# Reading a nanobody interface on a DUF1579 family protein

## The site and the starting binder

The most distinctive residue of this site is a small alanine on a target strand, set between a leucine and a phenylalanine. The starting binder met it backbone to backbone, much as neighboring strands pair. The target is a DUF1579 family protein from a Cyclobacteriaceae bacterium, and the binder is a nanobody. Both the complexes and the binding outcomes below were computed from models, not measured.

Target sequence: MKLTLKILAVLLTLGAQLKAQESPMAVKTKIDKLSSLVGTWEGTGWYQQGPDKRYEIRQTENVESKLNGTLLLVEGRGFVNDSLAFNAMAFFSYNPYKKQYVIESHLMDGKATVATGSFRENGSFEWGFTFPNNQGQIRYIITFDENNWHESGEYSRDGNQWFKTFEMNLTKKD

Starting binder sequence: DVQLQASGGGSVQAGGSLRLSCVASQNLYPFFSMGWYRQVPGSQRERVALIFMSITDYAGSVEGRFTISRDNAKNSIYLQMNNLKPEDSAVYYCRATFPDTYWGQGTQVTVSS

A model of the two together, with the target as the first chain:
């Protein structure tokens, strides 16, 4: 009886070691699905602010693969009339235990946000977050290939009716 | 819902200065466009100044005299109004939009000759 318990404990620790070994492989495979985003990008877009103002933008995105392909480092810059209007730096990673992509962003005002993301059935990538206190949600939808990056941002108060507030179309440089 | 509380209006002589404040009930950065509109009786509200992220925009009649700014830690925007003219007399309204539009109650600005 005691010998069988010791044998079982050894088998359980071996199984845990095998699962831990597999997690880095699963993360790299999941991040590789975003690898066409790696590179330097430029294009145009817009931000819509209610019914009376649309801001036309020039956008750049720089994407680097880091940590042996387990992390993407993204820096986005949006310009209005050649002045920097928006700048964010983000890390795209994957949580293999929750089976979710994680997007950690840092903004010009020094604040940080954490979002989650996943691939949609049509192959586009959706990410976003929910505001507290039933104040709605933001989603970003990325459709991409090796040379094209289309992204839209949408707001919904109730999860049913969505309003597009951002769009960009980028092409890869270099 | 977003609630906006505007303050800082008053009476000044031409050439004077005032500073308007608008406090929001929650943090609106970066998604809301915020700003100031003004209205004289019998007219439509007119845009005075907007702020969105790092972008500012002014009506031509106030450019160079008025400055919009934001303090995200206080959920607030401000309108510094310098070199005031009698034609700047109006009720000033704070507005926030994303995508729905929310208005504060007005604050009266009166500029005498």
């Amino acid at each position: 009886m005691k010998l069988t318990l010791k044998i079982l404990a050894v088998l359980l620790t071996l199984g845990a070691q095998l699962k831990a070994q597999e997690s880095p492989m699963a993360v790299k495979t999941k991040i590789d699905k975003l690898s066409s985003l790696v590179g330097t990008w430029e294009g145009t877009g817009w931000y819509q602010q209610g019914p009376d103002k649309r801001y036309e933008i020039r956008q750049t995105e720089n994407v680097e693969s880091k940590l042996n392909g387990t992390l993407l480092l993204v820096e986005g810059r949006g310009f209005v009339n050649d002045s920097l209007a928006f700048n964010a730096m983000a890390f795209f990673s994957y949580n293999p235990y929750k089976k979710q992509y994680v997007i950690e962003s840092h903004l010009m005002d020094g604040k940080a946000t954490v979002a989650t993301g996943s691939f949609r059935e049509n192959g586009s990538f959706e990410w976003g977050f929910t505001f507290p206190n039933n104040q709605g949600q933001i989603r970003y939808i990325i459709t991409f290939d090796e040379n094209n990056w289309h992204e839209s941002g949408e707001y919904s108060r109730d999860g049913n009716q969505w309003f597009k507030t951002f769009e960009m179309n980028l092409t890869k440089k270099d | 819902d977003v609630q906006l509380q505007a303050s800082g209006g008053g009476s000044v002589q031409a050439g004077g200065s005032l500073r308007l404040s608008c406090v929001a009930s929650q943090n609106l950065y970066p998604f809301f466009s915020m700003g100031w509109y003004r209205q004289v009786p019998g007219s439509q509200r007119e845009r005075v100044a907007l702020i969105f992220m790092s972008i500012t925009d002014y009506a031509g009649s106030v450019e160079g005299r008025f400055t919009i700014s934001r303090d995200n830690a206080k959920n607030s925007i401000y309108l510094q109004m310098n070199n005031l003219k009698p034609e700047d007399s109006a009720v000033y309204y704070c507005r926030a939009t994303f995508p729905d539009t929310y208005w504060g109650q007005g604050t009266q600005v009166t500029v005498s000759s």

Residues are numbered sequentially along each chain, not by an antibody scheme. The alanine is target Ala85. The binder reached it with its second loop, while its first loop covered target Gln49, Phe129, Phe131 and Ile138, and its third loop lay near target Tyr155. The starting design was the first reference.

## The first loop over Leu107 and Asp109

The first mutant carried one swap, tyrosine 29 to phenylalanine. Binder Tyr29 sat in the first loop against target Leu107 and Asp109. Mutant against reference, the predicted result read: equivalent. The starting design stayed the reference. Phe29 kept both contacts, and the backbone of binder Asp1 gained a hydrogen bond to target Gln135. The swap removed only a hydroxyl, which probably contributed little here.

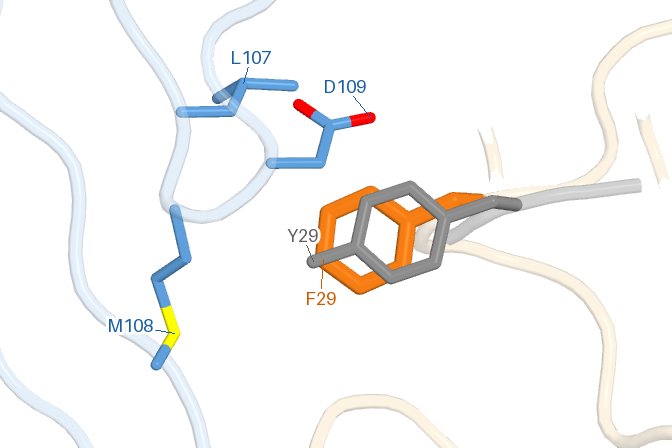
Tyrosine 29 to phenylalanine beside target Leu107, Met108 and Asp109, with the old side chain gray, the new one orange and target residues blue. Only one of the repeated predictions is pictured each time, with dashes for its possible hydrogen bonds; the discussion ignores those that don't recur across predictions.

## The second loop along Ala85

The next mutant changed serine 54 to proline. Binder Ser54 lay in the second loop, pairing its backbone with that of target Ala85, while its side chain also hydrogen-bonded to the Ala85 backbone. The predicted affinity class for serine 54 to proline was severely compromised, and the swap was dropped. The model gave no placement of Pro54 reliable enough to read contacts from. Proline restricts backbone hydrogen bonding, so a disturbed pairing with Ala85 was the likely problem.

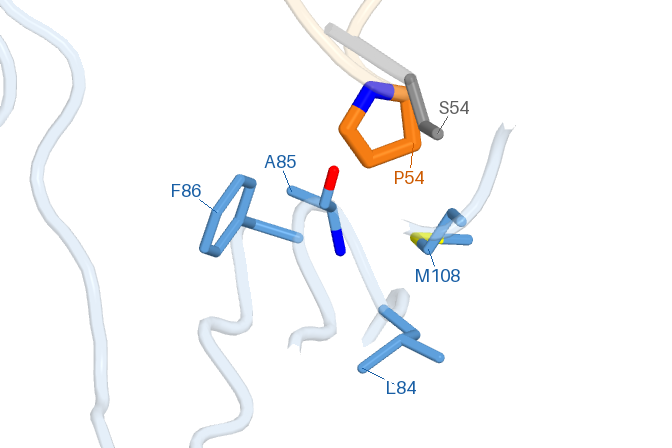
Serine 54 to proline, laid onto the earlier design's pose, near target Leu84, Ala85, Phe86 and Met108.

The same position was then changed from serine 54 to leucine, again starting from a residue held by the Ala85 backbone. In the presence of this swap, predicted binding to the target appeared enhanced, and the mutant became the new reference. Leu54 kept the backbone pairing, lost the side-chain hydrogen bond, and spread over target Leu84, Ala85 and Met108. The larger nonpolar surface probably more than repaid the lost polar contact.

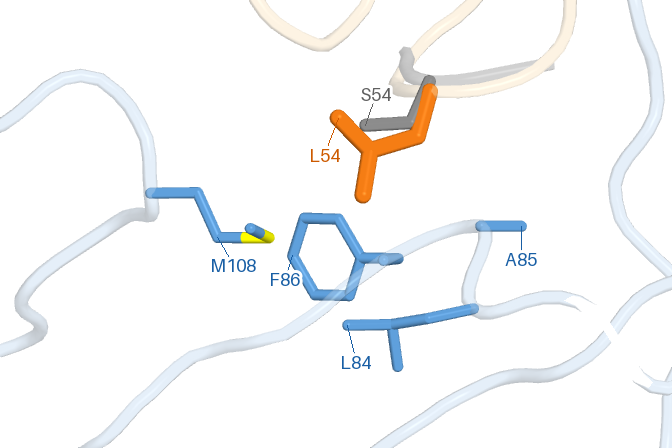
Serine 54 to leucine near target Leu84, Ala85, Phe86 and Met108.

Two swaps came next: isoleucine 55 to leucine in the second loop and proline 99 to valine in the third. Binder Ile55 touched target Tyr55, Val80 and Ala85; binder Pro99 touched target Tyr155. For this double mutant, predicted affinity rose relative to the reference, and both swaps were carried forward. Leu55 kept all its predecessor's contacts, and Val99 added target Phe163 to Tyr155. Binder Phe98 gained a backbone pairing with target Gly50 but left Phe131, and binder Arg95 lost its salt bridge with target Asp52. The added nonpolar contact may have helped, but the two swaps were never separated.

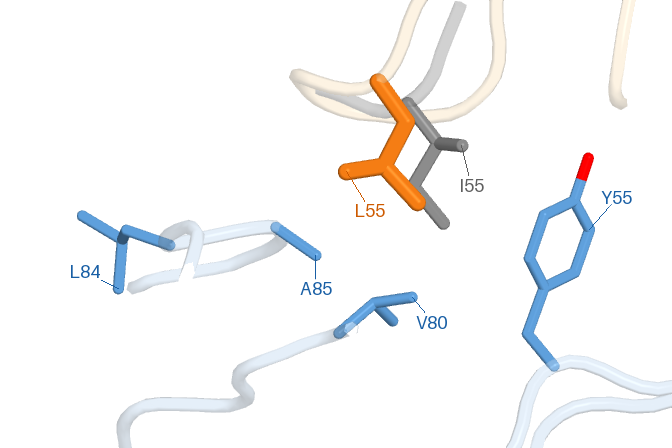
Isoleucine 55 to leucine near target Tyr55, Val80, Leu84 and Ala85.

## The first and second loops, from Gln135 to Met108

This mutant paired phenylalanine 32 to arginine with leucine 54 to tyrosine. Binder Phe32, in the first loop, only grazed target Gln49, while Leu54 covered target Leu84, Ala85 and Met108. What was modeled appeared to impair predicted binding severely, so neither swap was kept. Arg32 formed a hydrogen bond to target Gln135, and Tyr54 retained every contact of Leu54, including the backbone pairing. Binder Tyr29 moved from Asp109 toward Phe131, and binder Pro30 left Phe86. The contacts do not account for so large a drop, nor do they show which swap caused it.

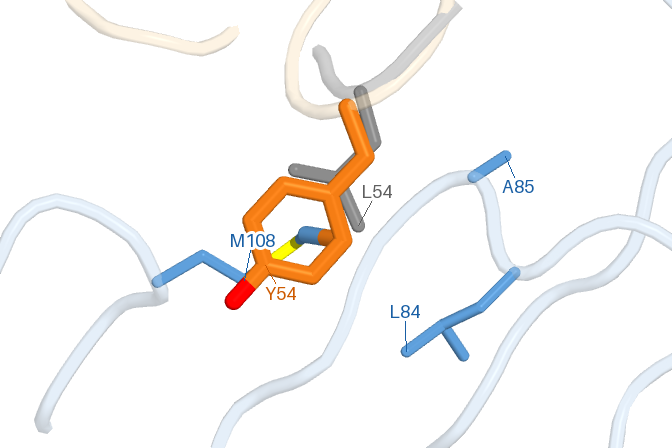
Leucine 54 to tyrosine near target Leu84, Ala85 and Met108.

A single swap followed, phenylalanine 31 to tyrosine. Binder Phe31 sat in the first loop against target Phe129, Phe131 and Ile138, with its backbone hydrogen-bonded to target Gln49. With tyrosine in place, the binder was predicted to match the reference, which did not change. Tyr31 kept all of those contacts and added a hydrogen bond to target Tyr140. The extra polar contact probably brought little net gain.

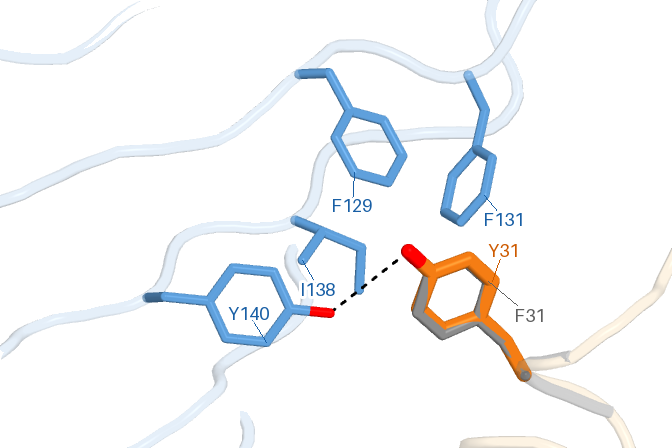
Phenylalanine 31 to tyrosine near target Phe129, Phe131, Ile138 and Tyr140.

The next mutant shortened two side chains: tyrosine 29 to valine and methionine 53 to valine. Tyr29 touched target Leu107 and Asp109; binder Met53, in the second loop, touched target Tyr47, Ala85 and Phe86. Mutant against reference, the predicted result read: far worse. The reference stood. Val29 reached only Phe131, and Val53 met Phe86 and Met108. Binder Pro30 left Phe86 and binder Phe98 left Ile138, though the backbone of binder Asn27 gained a hydrogen bond to Gln135. Smaller side chains probably covered less of the target, with the blame unassigned between them.

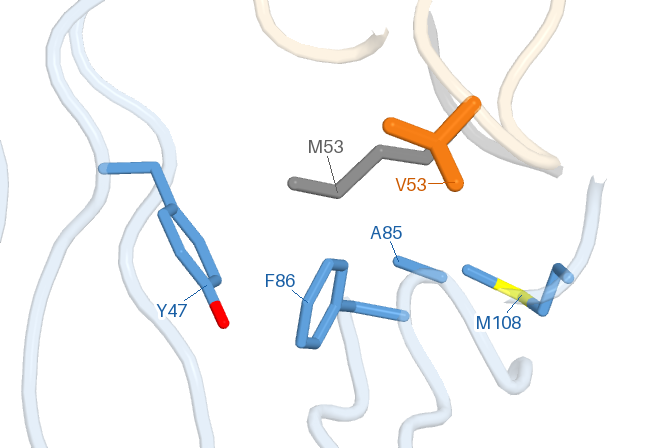
Methionine 53 to valine near target Tyr47, Ala85, Phe86 and Met108.

Then came phenylalanine 52 to tyrosine with leucine 54 to valine, both in the second loop. Binder Phe52 lay against target Tyr47, Gln49 and Tyr55, and Leu54 against Leu84, Ala85 and Met108. The predicted affinity class for the pair was severely compromised, and the mutant was set aside. Tyr52 kept its contacts and added a hydrogen bond to Gln49. Val54 lost Leu84 and the backbone pairing with Ala85. That loss is the more visible suspect, though the pair cannot settle it.

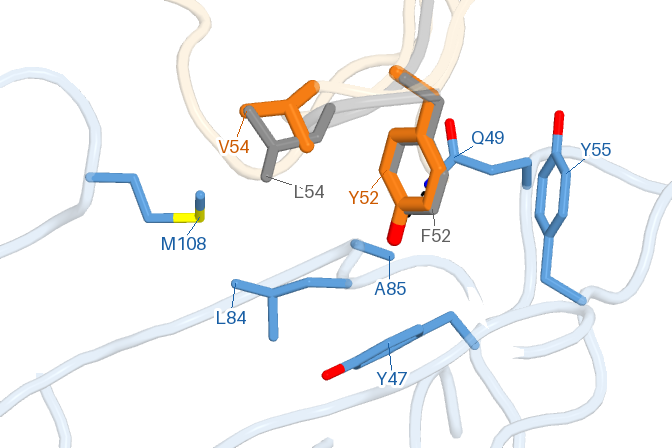
Phenylalanine 52 to tyrosine and leucine 54 to valine near target Tyr47, Gln49, Tyr55, Leu84, Ala85 and Met108.

## The third loop near Tyr155, and its neighbors

This mutant combined proline 30 to isoleucine with phenylalanine 98 to leucine. Binder Pro30 touched target Phe86 and Leu107. Binder Phe98, in the third loop, packed against target Ile138, Tyr155 and Thr165 and paired its backbone with Gly50. In the presence of both swaps, predicted binding appeared diminished, and the reference was retained. Ile30 kept its contacts and added Asp109, but Leu98 held only Tyr155. Binder Phe31 also lost its Gln49 bond and its Phe131 contact, while the salt bridge between binder Arg95 and target Asp52 returned. Loss of the broad aromatic ring at 98 may have contributed.

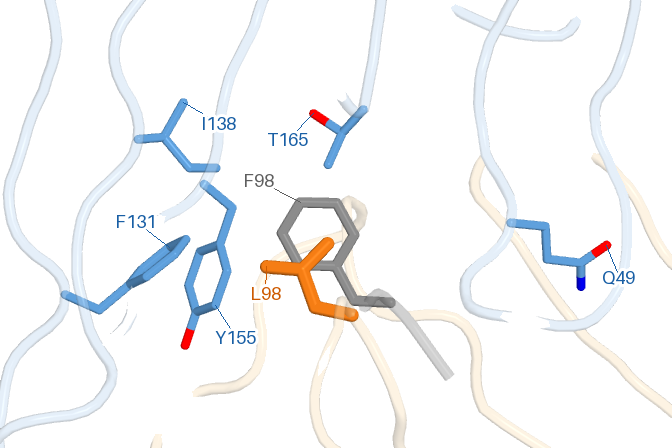
Phenylalanine 98 to leucine near target Gln49, Phe131, Ile138, Tyr155 and Thr165.

Phenylalanine 32 to leucine was next tried with leucine 54 to arginine. Phe32 again only grazed Gln49, and Leu54 covered Leu84, Ala85 and Met108. For this double mutant, predicted affinity fell relative to the reference, which remained in place. Leu32 still grazed Gln49. Arg54 kept the backbone pairing, Ala85 and Met108 but lost Leu84, and binder Leu28 gained Phe131. A charged side chain may have suited this nonpolar patch poorly, although the second swap leaves doubt.

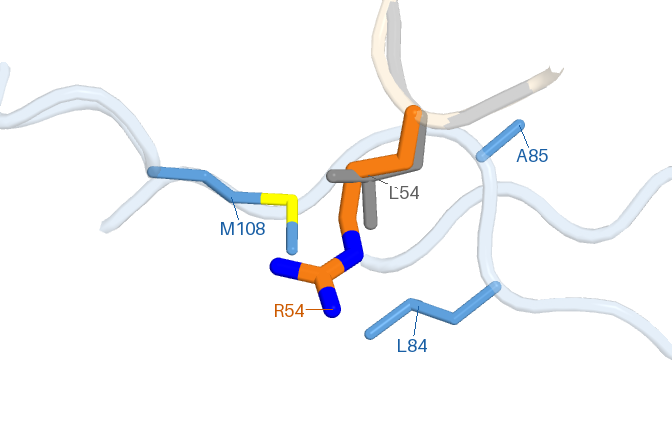
Leucine 54 to arginine near target Leu84, Ala85 and Met108.

Phenylalanine 52 to leucine was tested alone. Phe52 lay against target Tyr47, Gln49 and Tyr55. What was modeled appeared to impair predicted binding, and the swap was not kept. Leu52 touched the same three residues, so the contact pattern does not explain the decline. Loss of an aromatic ring beside two target tyrosines is a plausible cause.

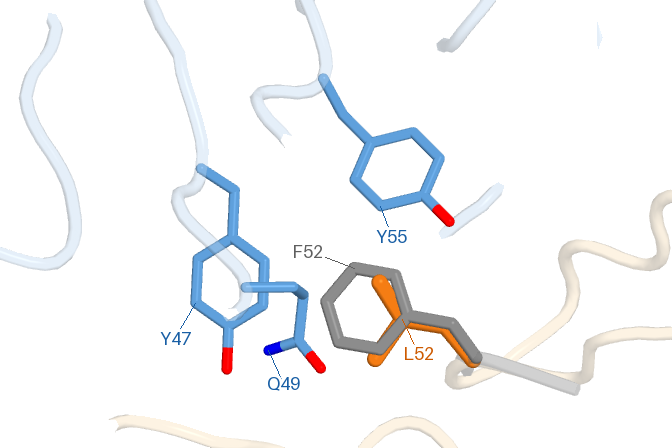
Phenylalanine 52 to leucine near target Tyr47, Gln49 and Tyr55.

The following mutant carried methionine 53 to glutamine and phenylalanine 98 to asparagine. Met53 touched Tyr47, Ala85 and Phe86; Phe98 held Ile138, Tyr155 and Thr165 as well as the Gly50 backbone. With both in place, the binder was predicted to underperform the reference by a large margin, and neither was adopted. Gln53 kept only Phe86, and Asn98 kept only the backbone pairing. Pro30 lost Phe86, while Arg95 regained its salt bridge with Asp52. Two polar side chains probably replaced nonpolar contact poorly, with their shares unresolved.

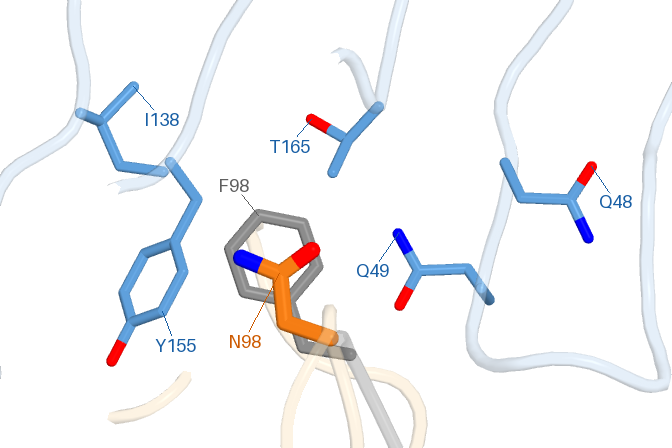
Phenylalanine 98 to asparagine near target Gln48, Gln49, Ile138, Tyr155 and Thr165.

## The floor around Ile138 and Gln49

Phenylalanine 31 to isoleucine returned to the first loop, where Phe31 touched target Phe129, Phe131 and Ile138 and its backbone bonded to Gln49. Mutant against reference, the predicted result read: equivalent. The reference was unchanged. Ile31 kept the backbone bond and Ile138 but lost both phenylalanines. Nonpolar character was preserved, which may be why the lost contacts cost so little.

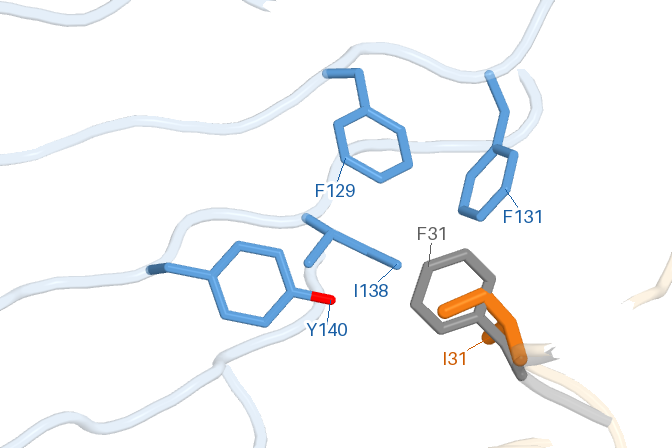
Phenylalanine 31 to isoleucine near target Phe129, Phe131, Ile138 and Tyr140.

Two swaps followed: leucine 50 to aspartate in the second loop and threonine 97 to valine in the third. Binder Leu50 only grazed target Tyr55, and binder Thr97 only grazed Gln49 and Gly50. The predicted affinity class for the pair was improved, and both entered the new reference. Asp50 had no steady target contact. The backbone of Val97 gained a hydrogen bond to Gln49, while binder Ser33 lost one to the same residue. With one bond gained and another lost, the contacts do not clearly explain the gain or divide the credit.

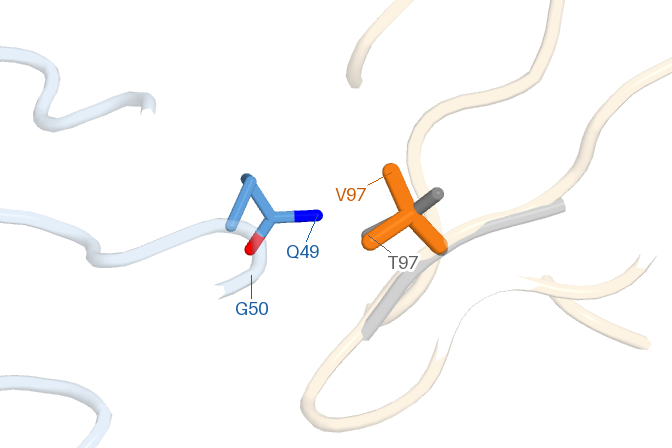
Threonine 97 to valine near target Gln49 and Gly50.

## The second loop between Tyr55 and Met108

Leucine 55 to arginine was tested alone. Leu55 touched target Tyr55, Val80 and Ala85. In the presence of arginine, predicted binding appeared diminished, and leucine stayed. Arg55 kept Val80 and Ala85, and its side chain hydrogen-bonded to the Val80 backbone, but Tyr55 was lost. The new bond probably did not repay placing a charge where a nonpolar side chain had fitted.

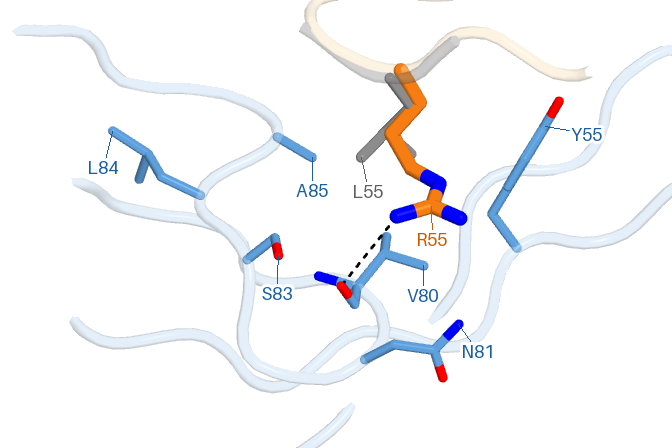
Leucine 55 to arginine near target Tyr55, Val80, Asn81, Ser83, Leu84 and Ala85.

Next, tyrosine 29 to lysine was joined with leucine 55 to glycine. Tyr29 touched Leu107 and Asp109, and Leu55 touched Tyr55, Val80 and Ala85. For this double mutant, predicted affinity fell far below the reference, so neither swap was carried on. Lys29 touched Phe131, Gly55 barely met Tyr55, and the whole binder shifted. Phe98 gained Gln48, Gly50 and Phe163, but Pro30 lost Phe86, and Phe31 lost its Gln49 bond and Phe129. Glycine's missing side chain may have weakened the hold, though lysine was changed in alongside it.

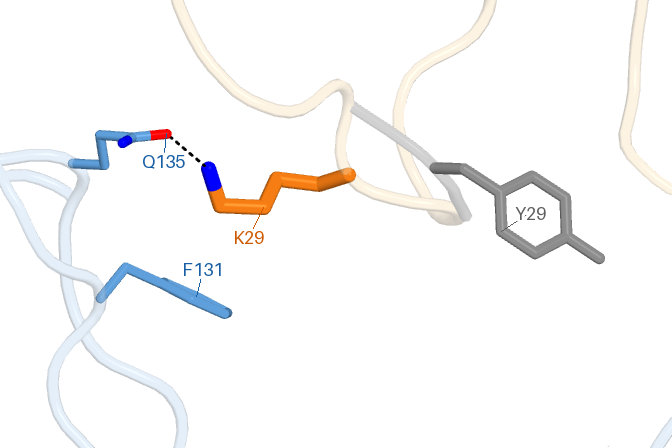
Tyrosine 29 to lysine near target Phe131 and Gln135, with the old binder laid onto the new pose.

Leucine 54 to glycine was then paired with valine 97 to threonine. Leu54 covered Leu84, Ala85 and Met108, and the Val97 backbone bonded to Gln49. What was modeled appeared to impair predicted binding severely, and the reference held. Gly54 kept only its backbone pairing with Ala85, and Thr97 merely grazed Gly50 and Pro51. Ser33 regained a hydrogen bond to Gln49 and binder Asp57 formed a salt bridge with target Lys53, but Pro30 lost Phe86 and Phe31 lost its Gln49 bond. The missing side chain at 54 probably mattered, but the paired swap prevents a firm assignment.

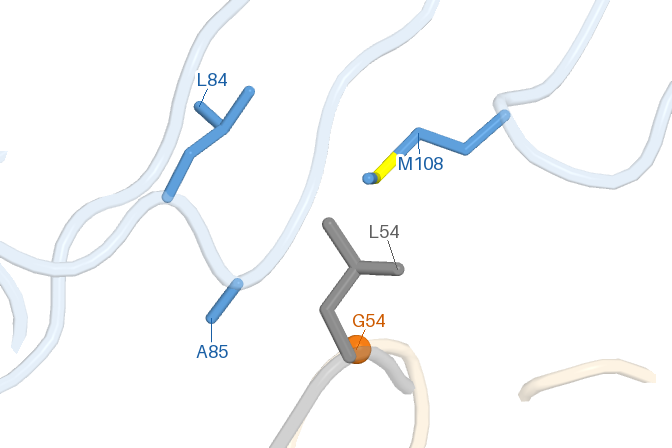
Leucine 54 to glycine near target Leu84, Ala85 and Met108.

## The final design

The best design was the mutant with aspartate 50 and valine 97, which also carried leucine 54, leucine 55 and valine 99. It was predicted to bind far better than the starting design. Its modeled interface also included a salt bridge between binder Asp1 and target Arg157.

Final binder sequence: DVQLQASGGGSVQAGGSLRLSCVASQNLYPFFSMGWYRQVPGSQRERVADIFMLLTDYAGSVEGRFTISRDNAKNSIYLQMNNLKPEDSAVYYCRAVFVDTYWGQGTQVTVSS

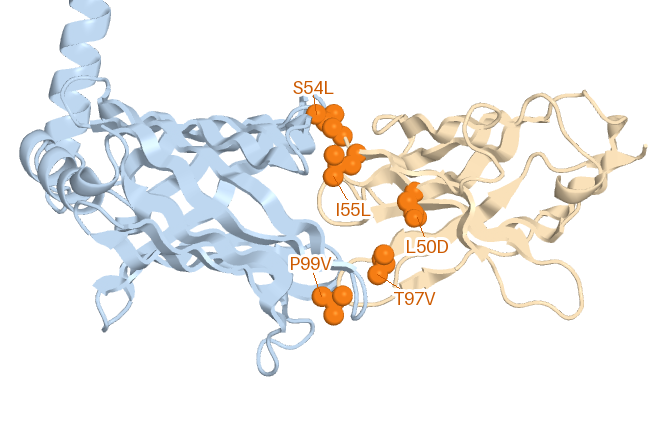
The whole final complex, with the target pale blue, the binder pale orange and the side chains that differ from the start shown as orange spheres.

## What this target wants from a binder

The predictions favor a nonpolar second loop along Ala85. Position 54 did best with leucine, which beat serine directly; proline failed alone, while tyrosine, valine, arginine and glycine failed only in company. At 55, leucine was favored over arginine. Position 52 favored phenylalanine over leucine, and tyrosine remains unresolved. Methionine is the safer choice at 53, though its replacements were tested only in pairs.

In the first loop, position 31 tolerated phenylalanine, tyrosine and isoleucine, and position 29 accepted tyrosine or phenylalanine. Valine and lysine at 29 appeared only in losing pairs. In the third loop, the predictions favor keeping phenylalanine at 98, with valine at 97 and 99 supported by winning pairs.

What to avoid, on present evidence, is proline at 54 and charge at 55. Extra hydrogen bonds were also a poor guide: several losing mutants gained one while nonpolar contact shrank elsewhere.